The surface this nanobody covers is a set of strands and neighbouring loops, where small polar side chains mix with valine, isoleucine and proline. It belongs to a major tropism determinant N-terminal domain-containing protein from a marine sediment metagenome.

The target sequence, possibly a single domain: MKTISIRTGGTREGYKELAAGSGISIVENPTDVTISATGGGGGADIKSGNVSIVDGGNSAVTFATAFATTPNAVACFSDNKAAVDVIEIGGISTTGFTIYIKKGHGGQPHTHSVDWIATNAGDP

The starting nanobody: QVQLQESGGGLVQAGGSLRLSCAASGNTGSLIFMGWYRQAPGKEREFVAGIVNGNLQFADSVKGRFTISRDNAKNTVYLQMNSLKPEDTAVYYCAAGDGSNGQFYWGQGTQVTVSS

Co-folded model of the target and the binder:
């Protein structure tokens, strides 16, 4: 039996049986009760980071923990460089993706700071 | 001001290997990038491989065939080129990028020729 004490305005009003709602697991153990999320919202996750990439170069981003489903990803320059360079993203999977910097025209290359965000919490 | 000195270019048969070295001297304390670009005749100079803030970066055309390492004590970067193909034939330029002032430095280049 899994029960909790109910209070309203600081007054105890009795006991209620603890029932799991959608996406919640309740397990009674000998000395406590474990309440866990079981993935009701489809297991949405968000990851983010920063990398430095030279013009013409690329960087593989490897997620520390894989997404349950393939994410969408975006990246953007996080530095103020006077260059017409282009960010491209490829190879998106549950374990990572690659960020490329393509040189926009002639001139000296730059080293860019790039912020990225990946998520599988997309709008349906 | 940074000076770059390359070595190790030459002629090699397809499928062979070469190792390039590039030593940096001068005001090297603010360098955040060291690596290699290449230029074939009639083409633009293109990125090959480099180390940016300790992270390795490679052009797709060389991934799995080339490796890069740096000896920080000597301010030297090494490019190991394996499984060379005729399309790798180019002048290879060492390059370095300074994070404090945005300056980009080039070596004089070393010819790599891969015969079929």
């Amino acid at each position: 039996m899994k029960t909790i004490s109910i209070r309203t305005g600081g007054t105890r009003e009795g006991y209620k049986e603890l029932a799991a709602g959608s996406g919640i697991s309740i397990v009674e153990n000998p000395t406590d009760v474990t309440i866990s999320a079981t993935g009701g919202g489809g297991g949405a996750d968000i990851k983010s980071g920063n990398v430095s990439i030279v013009d013409g170069g690329n960087s593989a981003v490897t997620f520390a923990t894989a997404f349950a489903t393939t994410p969408n990803a975006v990246a953007c320059f996080s530095d103020n460089k006077a260059a017409v360079d282009v960010i491209e993203i490829g190879g998106i999977s549950t374990t990572g993706f690659t960020i490329y910097i393509k040189k926009g025209h002639g001139g000296q290359p730059h080293t860019h700071s790039v912020d990225w965000i990946a998520t599988n919490a997309g709008d349906p | 001001q940074v000076q770059l000195q390359e070595s190790g270019g030459g002629l090699v048969q397809a499928g062979g290997s070469l190792r390039l070295s590039c030593a940096a001297s001068g005001n090297t304390g603010s360098l955040i990038f060291m690596g290699w670009y290449r230029q074939a005749p009639g083409k633009e100079r293109e990125f090959v491989a480099g180390i940016v803030n300790g992270n390795l970066q490679f052009a797709d055309s060389v991934k799995g065939r080339f490796t890069i390492s740096r000896d920080n004590a000597k301010n030297t970067v090494y490019l190991q080129m394996n499984s060379l193909k005729p399309e790798d034939t180019a002048v290879y330029y060492c390059a370095a990028g300074d994070g404090s002032n945005g300056q980009f430095y080039w070596g004089q280049g070393t010819q790599v020729t891969v015969s079929s």

Nanobody residues are numbered sequentially along the chain. All structures and binding outcomes here are computed, and none has been measured. Each mutant is compared with the baseline, the best design so far. The first baseline is the starting nanobody, which cannot be placed on the target with confidence.

## A hydroxyl in CDR3

What does Phe104→Tyr do in the binder's CDR3? The mutant is predicted to bind more weakly. Neither version has a reliable pose, so contacts cannot explain the cost of the hydroxyl.

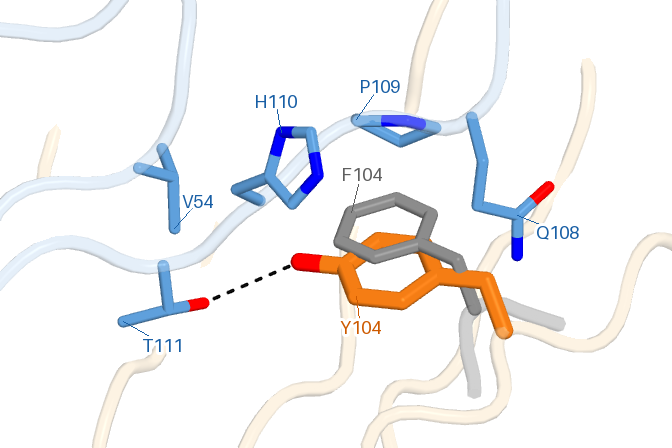
Phe104→Tyr near target Val54 and Gln108 to Thr111, with the old side chain gray, the new one orange and target residues blue. Each close-up shows one of several predicted models, with close polar atoms joined by dashes; the text follows the consensus of the predictions, so the two can differ.

## Two polar substitutions

How does Val52→Thr + Phe104→Gln fare? Predicted binding is weaker. Both mutations trade hydrophobic surface for polar groups, in CDR2 and CDR3 respectively, but the placement remains too uncertain to blame either.

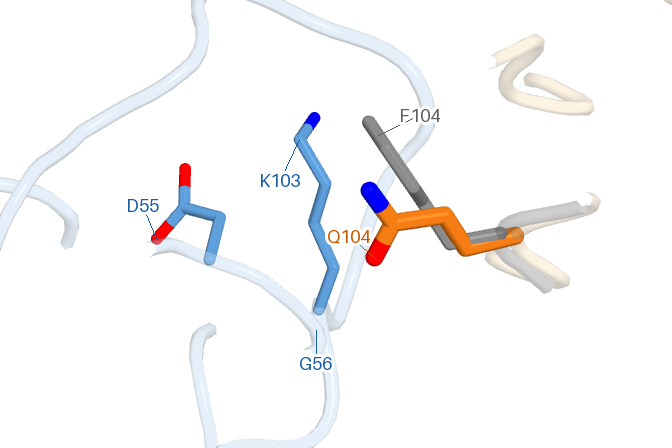
Phe104→Gln, with the old binder overlaid on the new pose, near target Asp55 and Gly56.

## A hydroxyl in CDR2

Does Phe58→Tyr make a difference? Predicted binding is about the same. There is still no dependable pose to interpret, and the starting design remains the baseline.

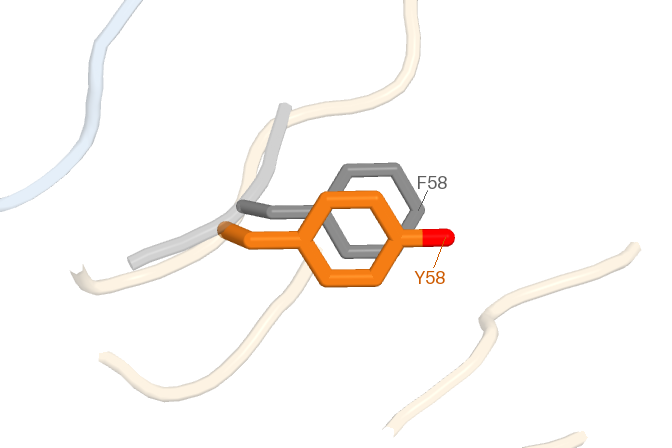
Phe58→Tyr, with no target residue close enough to draw.

## Aliphatic neighbours

What follows from Gln57→Val + Phe58→Leu? This mutant is expected to bind more weakly. CDR2 gives up an amide and an aromatic ring together, and without a trustworthy pose the cause stays open.

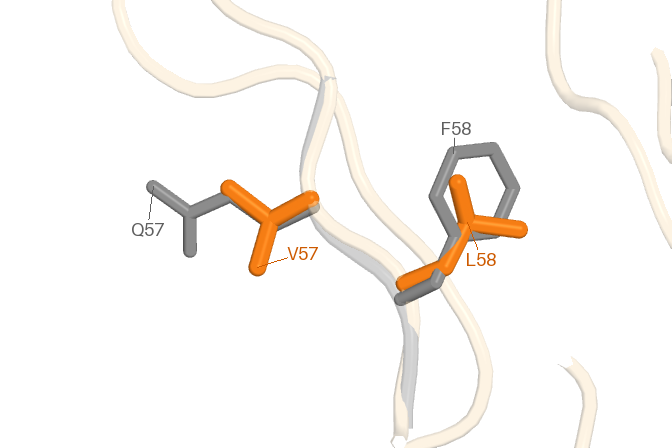
Gln57→Val + Phe58→Leu, with the old binder overlaid on the new pose and no target residue within drawing range.

## One more carbon at 52

What about Val52→Leu alone? It is predicted to bind more tightly and becomes the baseline. A credible pose now appears, with binder Leu52 resting against target Ser52, Ile53 and Thr111. Leucine reaches farther than valine, which probably lets it bridge these two stretches of the target.

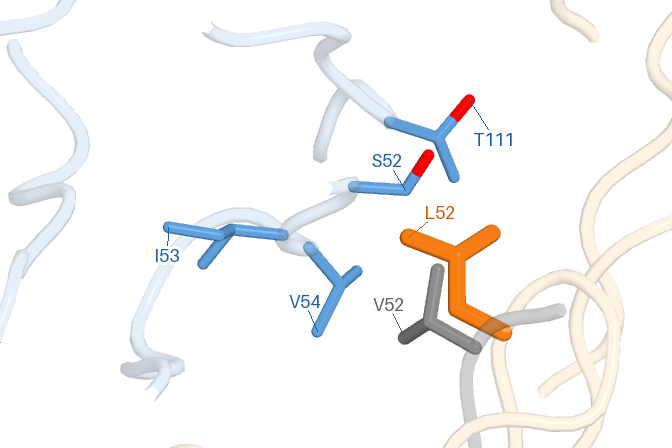
Val52→Leu beside target Ser52, Ile53, Val54 and Thr111.

## A shorter amide and a larger ring

How does the new baseline respond to Gln57→Asn + Phe104→Trp? Predicted binding tightens, and both mutations are carried forward. Binder Asn57 keeps glutamine's hydrogen bonds to the backbone of target Ser52 and Val54 and its contact with Ile53, and now also nestles against Val54. Binder Trp104 covers target Gln108, Pro109 and Thr111, as phenylalanine did.

Nearby, binder Asn55 gains hydrogen bonds to target Ser59 and the Ser52 backbone, and binder Phe58 pairs backbones with target Asn58. Binder Tyr37 loses its bond to the target's Asp55 backbone. CDR2 seems to settle more closely, though this mutant cannot divide the credit.

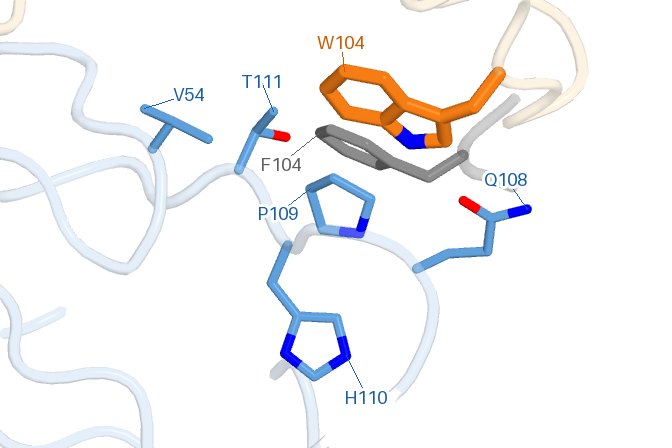
Phe104→Trp among target Val54, Gln108, Pro109, His110 and Thr111.

## A ring at 55

What happens with Asn55→Tyr? The mutant is predicted to bind more tightly and takes over as baseline. Asparagine's bonds to target Ser52 and Ser59 give way to a ring lying against Val51 and Ser52, plus a hydrogen bond to the Asn50 backbone. The broader cover of the strand plausibly helps. Elsewhere, binder Asn53 gains a hydrogen bond to target Ser52, while binder Asp60 meets target Tyr100 and forms a salt bridge with Lys102.

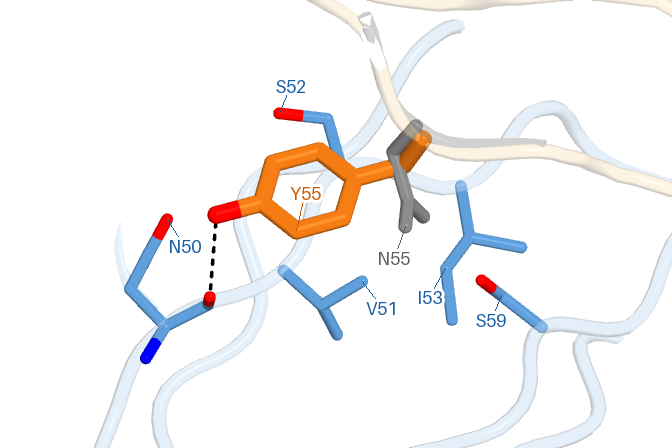
Asn55→Tyr alongside target Asn50 to Ile53 and Ser59.

## A ring at 52

Where does Leu52→Phe lead? Predicted binding is far weaker. Leucine's fit against target Ser52, Ile53 and Thr111 is replaced by an uncertain pose, suggesting that a rigid ring is too bulky or the wrong shape here.

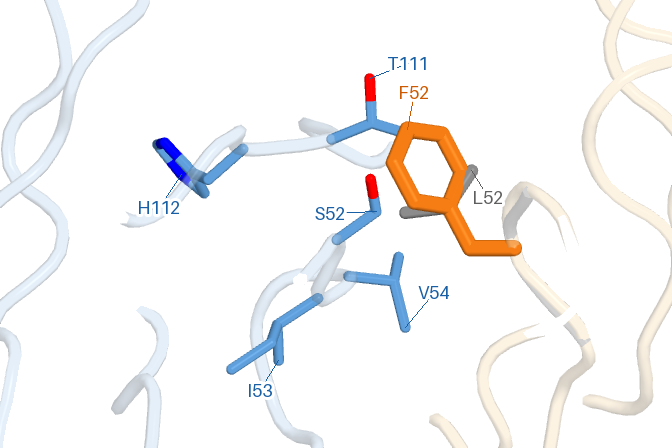
Leu52→Phe, overlaid on the baseline pose, near target Ser52, Ile53, Val54, Thr111 and His112.

## No side chain at 52

And Leu52→Gly? This too is predicted to bind much more weakly, with no reliable placement. Glycine leaves nothing to span target Ile53 and Thr111, and may loosen the loop. With valine and phenylalanine also behind leucine, the site appears to select for both size and shape.

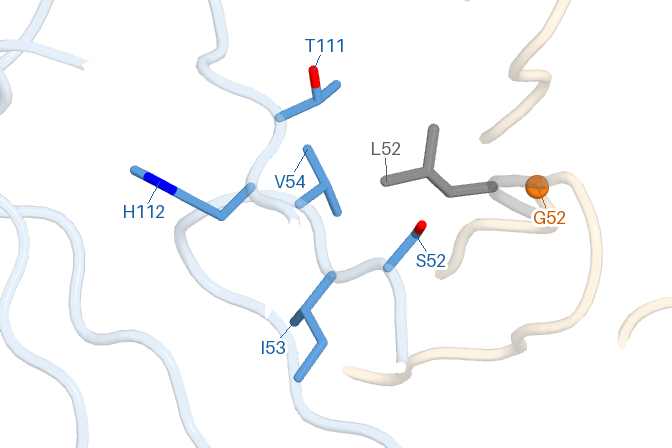
Leu52→Gly, overlaid on the baseline pose, facing target Ser52, Ile53, Val54, Thr111 and His112.

## Amide length at 57

What comes of the reversal Asn57→Gln? Computed binding weakens sharply. Glutamine still bonds to the backbone of target Ser52 and Val54 and touches Ile53, but no longer sits snugly against Val54. Binder Asn53 loses its bond to target Ser52, and binder Tyr55 loses its hold on Asn50 and Val51. The extra methylene probably displaces the neighbouring loop, so the same hydrogen bonds come with a poorer overall fit.

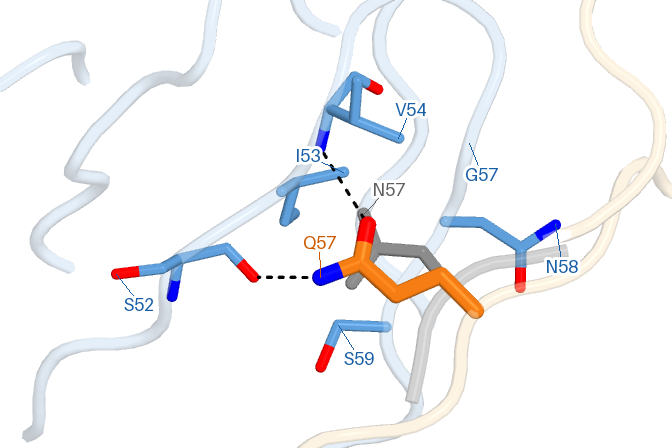
Asn57→Gln between target Ser52 to Val54 and Gly57 to Ser59.

## Exchanging ring and amide

How does Asn57→Tyr + Phe58→Asn turn out? The mutant is expected to bind far more weakly, and its pose becomes unreliable. Tyrosine cannot copy the amide's bonds to the backbone of target Ser52 and Val54. The second mutation may also disturb the binder's pairing with target Asn58.

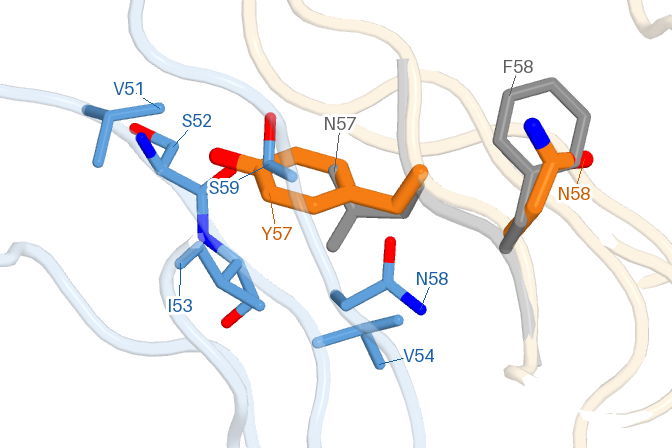
Asn57→Tyr + Phe58→Asn, overlaid on the baseline pose, near target Val51 to Val54, Asn58 and Ser59.

## A charge and a plain ring

What is the effect of Leu52→Arg + Tyr55→Phe? Predicted binding falls steeply, leaving no credible pose. Arginine brings a long, charged chain to leucine's spot by target Ile53, while phenylalanine lacks the hydroxyl available to Asn50. Given the earlier sensitivity of binder position 52, arginine is the likelier cause, though it is not tested alone.

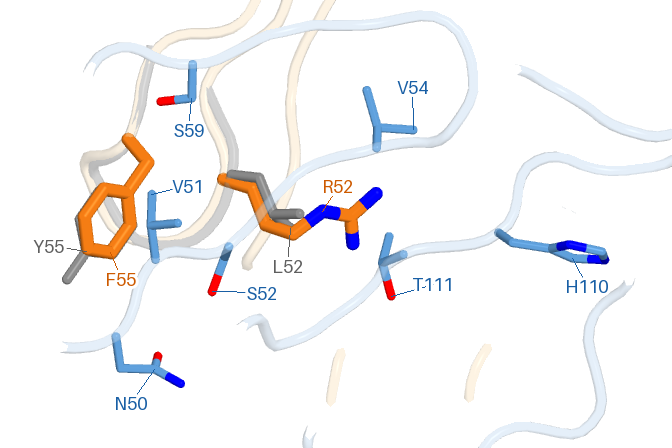
Leu52→Arg + Tyr55→Phe, overlaid on the baseline pose, near target Asn50 to Ser52, Val54 and Thr111.

## CDR1 and CDR2 together

What does Phe33→Tyr + Asn53→Thr bring? Much weaker binding is predicted, with the placement in doubt. In the baseline, binder Phe33 in CDR1 leans on target Val54, and binder Asn53 bonds to target Ser52. A hydroxyl may suit the valine poorly, or threonine may be too short for that bond.

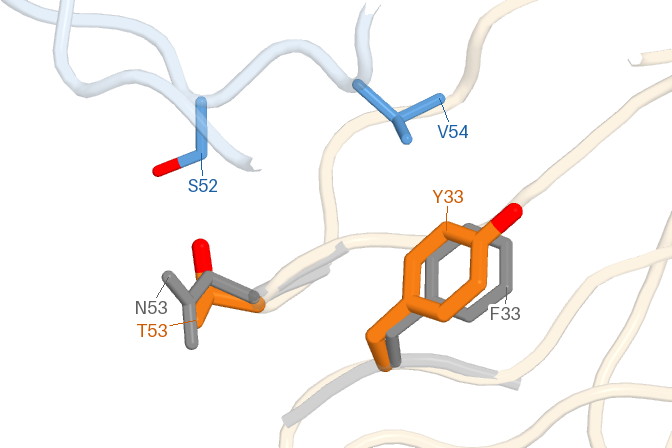
Phe33→Tyr + Asn53→Thr, overlaid on the baseline pose, beside target Ser52 and Val54.

## Tyrosine with serine

How about Asn57→Tyr + Phe58→Ser? This mutant is predicted to bind far more weakly and cannot be placed reliably. Both pairs containing Tyr57 lose the amide that engages the target backbone, but both also remove binder Phe58, so neither isolates the cause.

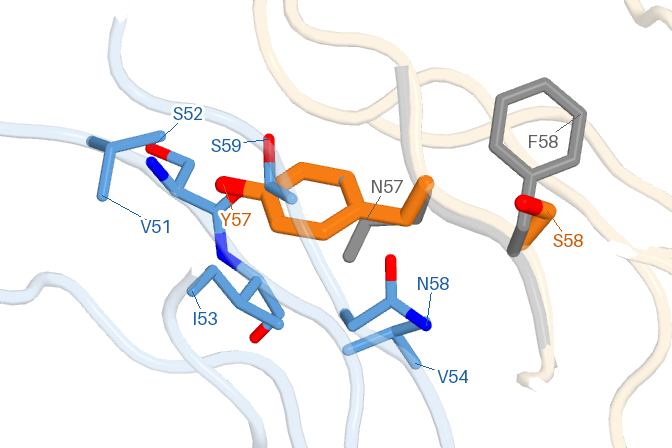
Asn57→Tyr + Phe58→Ser, overlaid on the baseline pose, near target Val51 to Val54, Asn58 and Ser59.

## Indole at 55

What does Tyr55→Trp do? Predicted binding is far weaker, and no dependable pose remains. Tyrosine lies against target Val51 and Ser52, and the wider indole probably cannot fit there without shifting CDR2.

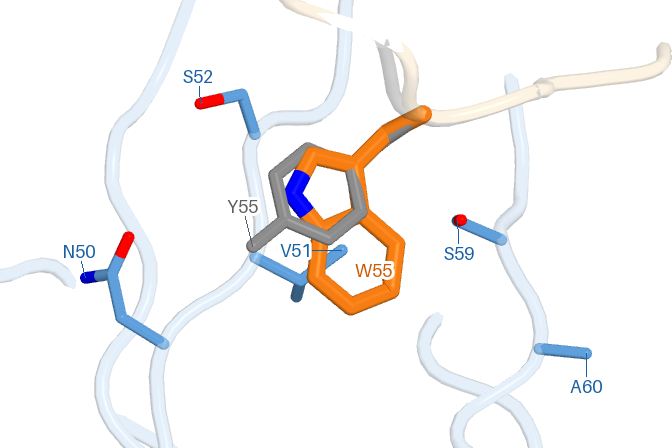
Tyr55→Trp, overlaid on the baseline pose, near target Asn50 to Ser52, Ser59 and Ala60.

## Positions 53 and 56

How does Asn53→Tyr + Leu56→Gln compare? It is expected to bind much more weakly, with an uncertain pose. A large ring replaces the amide bonded to target Ser52. Binder Leu56 bonds to target Ser59 through its backbone, which glutamine could also do, so suspicion leans toward position 53 without proof.

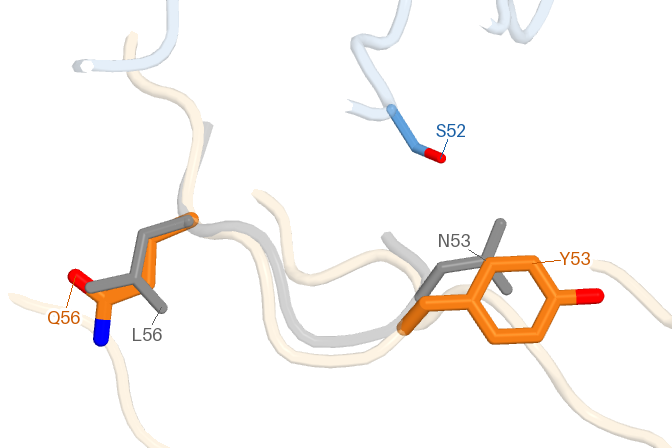
Asn53→Tyr + Leu56→Gln, overlaid on the baseline pose, with target Ser52.

## Imidazole at 58

Does Phe58→His matter? It is predicted to bind far more weakly and has no reliable placement. Binder Phe58 bonds to target Asn58 through its backbone, so those contacts do not explain the loss. The phenyl ring may instead support the loop's shape.

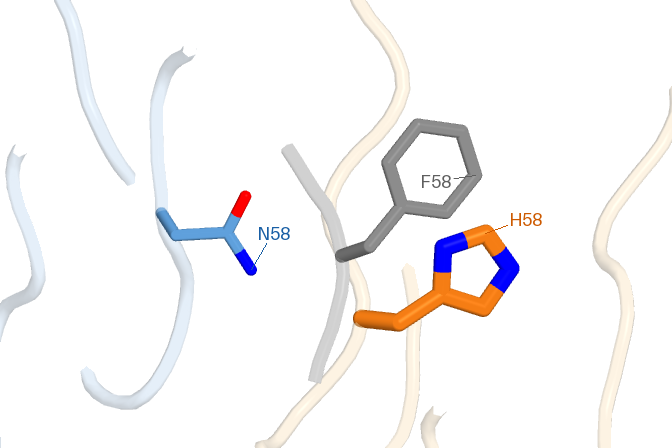
Phe58→His next to target Asn58.

## Changes in CDR2 and CDR3

What results from Tyr55→Phe + Gly97→His? This mutant is predicted to bind more tightly and becomes the baseline. Binder Phe55 stays against target Val51 and Ser52 without the bond to Asn50, so that bond looks dispensable. In CDR3, His97 just grazes target Thr111, where glycine made no lasting contact. Either mutation could supply the gain.

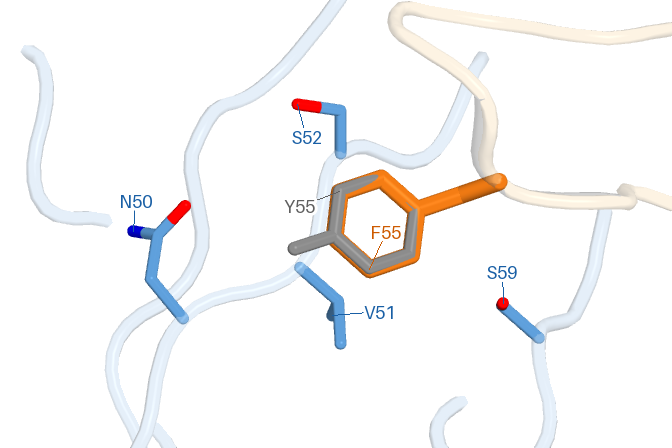
Tyr55→Phe beside target Asn50, Val51, Ser52 and Ser59.

## The original amides

What happens with Phe55→Asn + Asn57→Gln? Predicted binding weakens greatly. Binder Asn55 makes no steady contact where the ring covered target Val51 and Ser52, and Gln57 keeps its backbone bonds but loses the close fit to Val54. Binder Asn53, Leu56 and Phe58 lose bonds to target Ser52, Ser59 and Asn58, respectively. Binder His97 settles against Thr111 and Trp106 bonds to Gln108, but these gains apparently cannot offset the loosened CDR2.

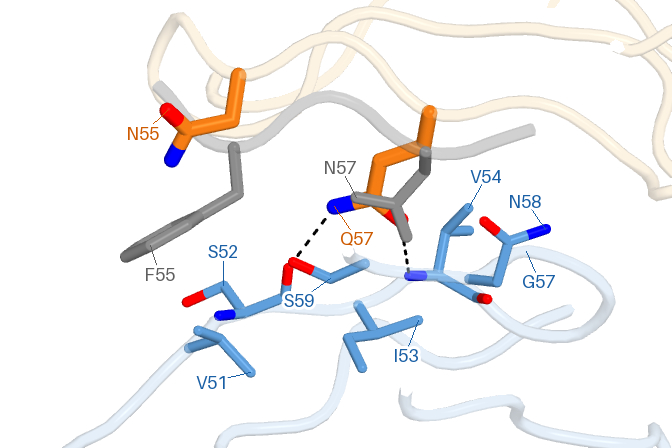
Phe55→Asn + Asn57→Gln along target Val51 to Val54 and Gly57 to Ser59.

## What this target wants

The best design carries Val52→Leu + Asn55→Phe + Gln57→Asn + Gly97→His + Phe104→Trp. It is predicted to bind far more tightly than the start, though its modelled interface is only moderately certain.

Its sequence: QVQLQESGGGLVQAGGSLRLSCAASGNTGSLIFMGWYRQAPGKEREFVAGILNGFLNFADSVKGRFTISRDNAKNTVYLQMNSLKPEDTAVYYCAAHDGSNGQWYWGQGTQVTVSS

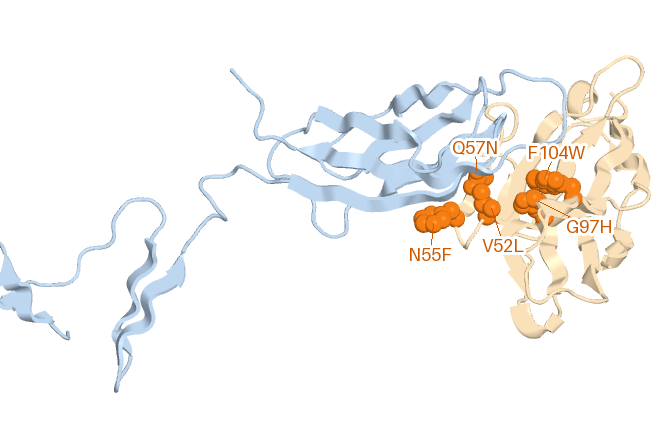
The final complex, with the target pale blue, the binder pale orange and side chains that differ from the start as orange spheres.

The predictions favor a CDR2 fitted closely to target Val51 through Ser59. Binder position 52 wants leucine, bridging target Ile53 and Thr111. Position 55 wants a single aromatic ring over Val51 and Ser52, and position 57 wants asparagine's short amide against the strand backbone. Binder Asn53 and Phe58 are worth keeping for their bonds to target Ser52 and Asn58, although Asn53 is only ever changed alongside another residue.

Around this core, binder Phe33 and Phe47 cover target Val54, while Trp104, Tyr37 and Trp106 gather around target Pro109. Hydrophobic rings appear to suit both patches, though the separate benefits of Trp104 and His97 remain unknown.

The predictions argue against glycine, valine, phenylalanine and probably arginine at 52, tryptophan or asparagine at 55, glutamine and possibly tyrosine at 57, and histidine at 58. On this surface they favor exact side-chain length and shape over added bulk.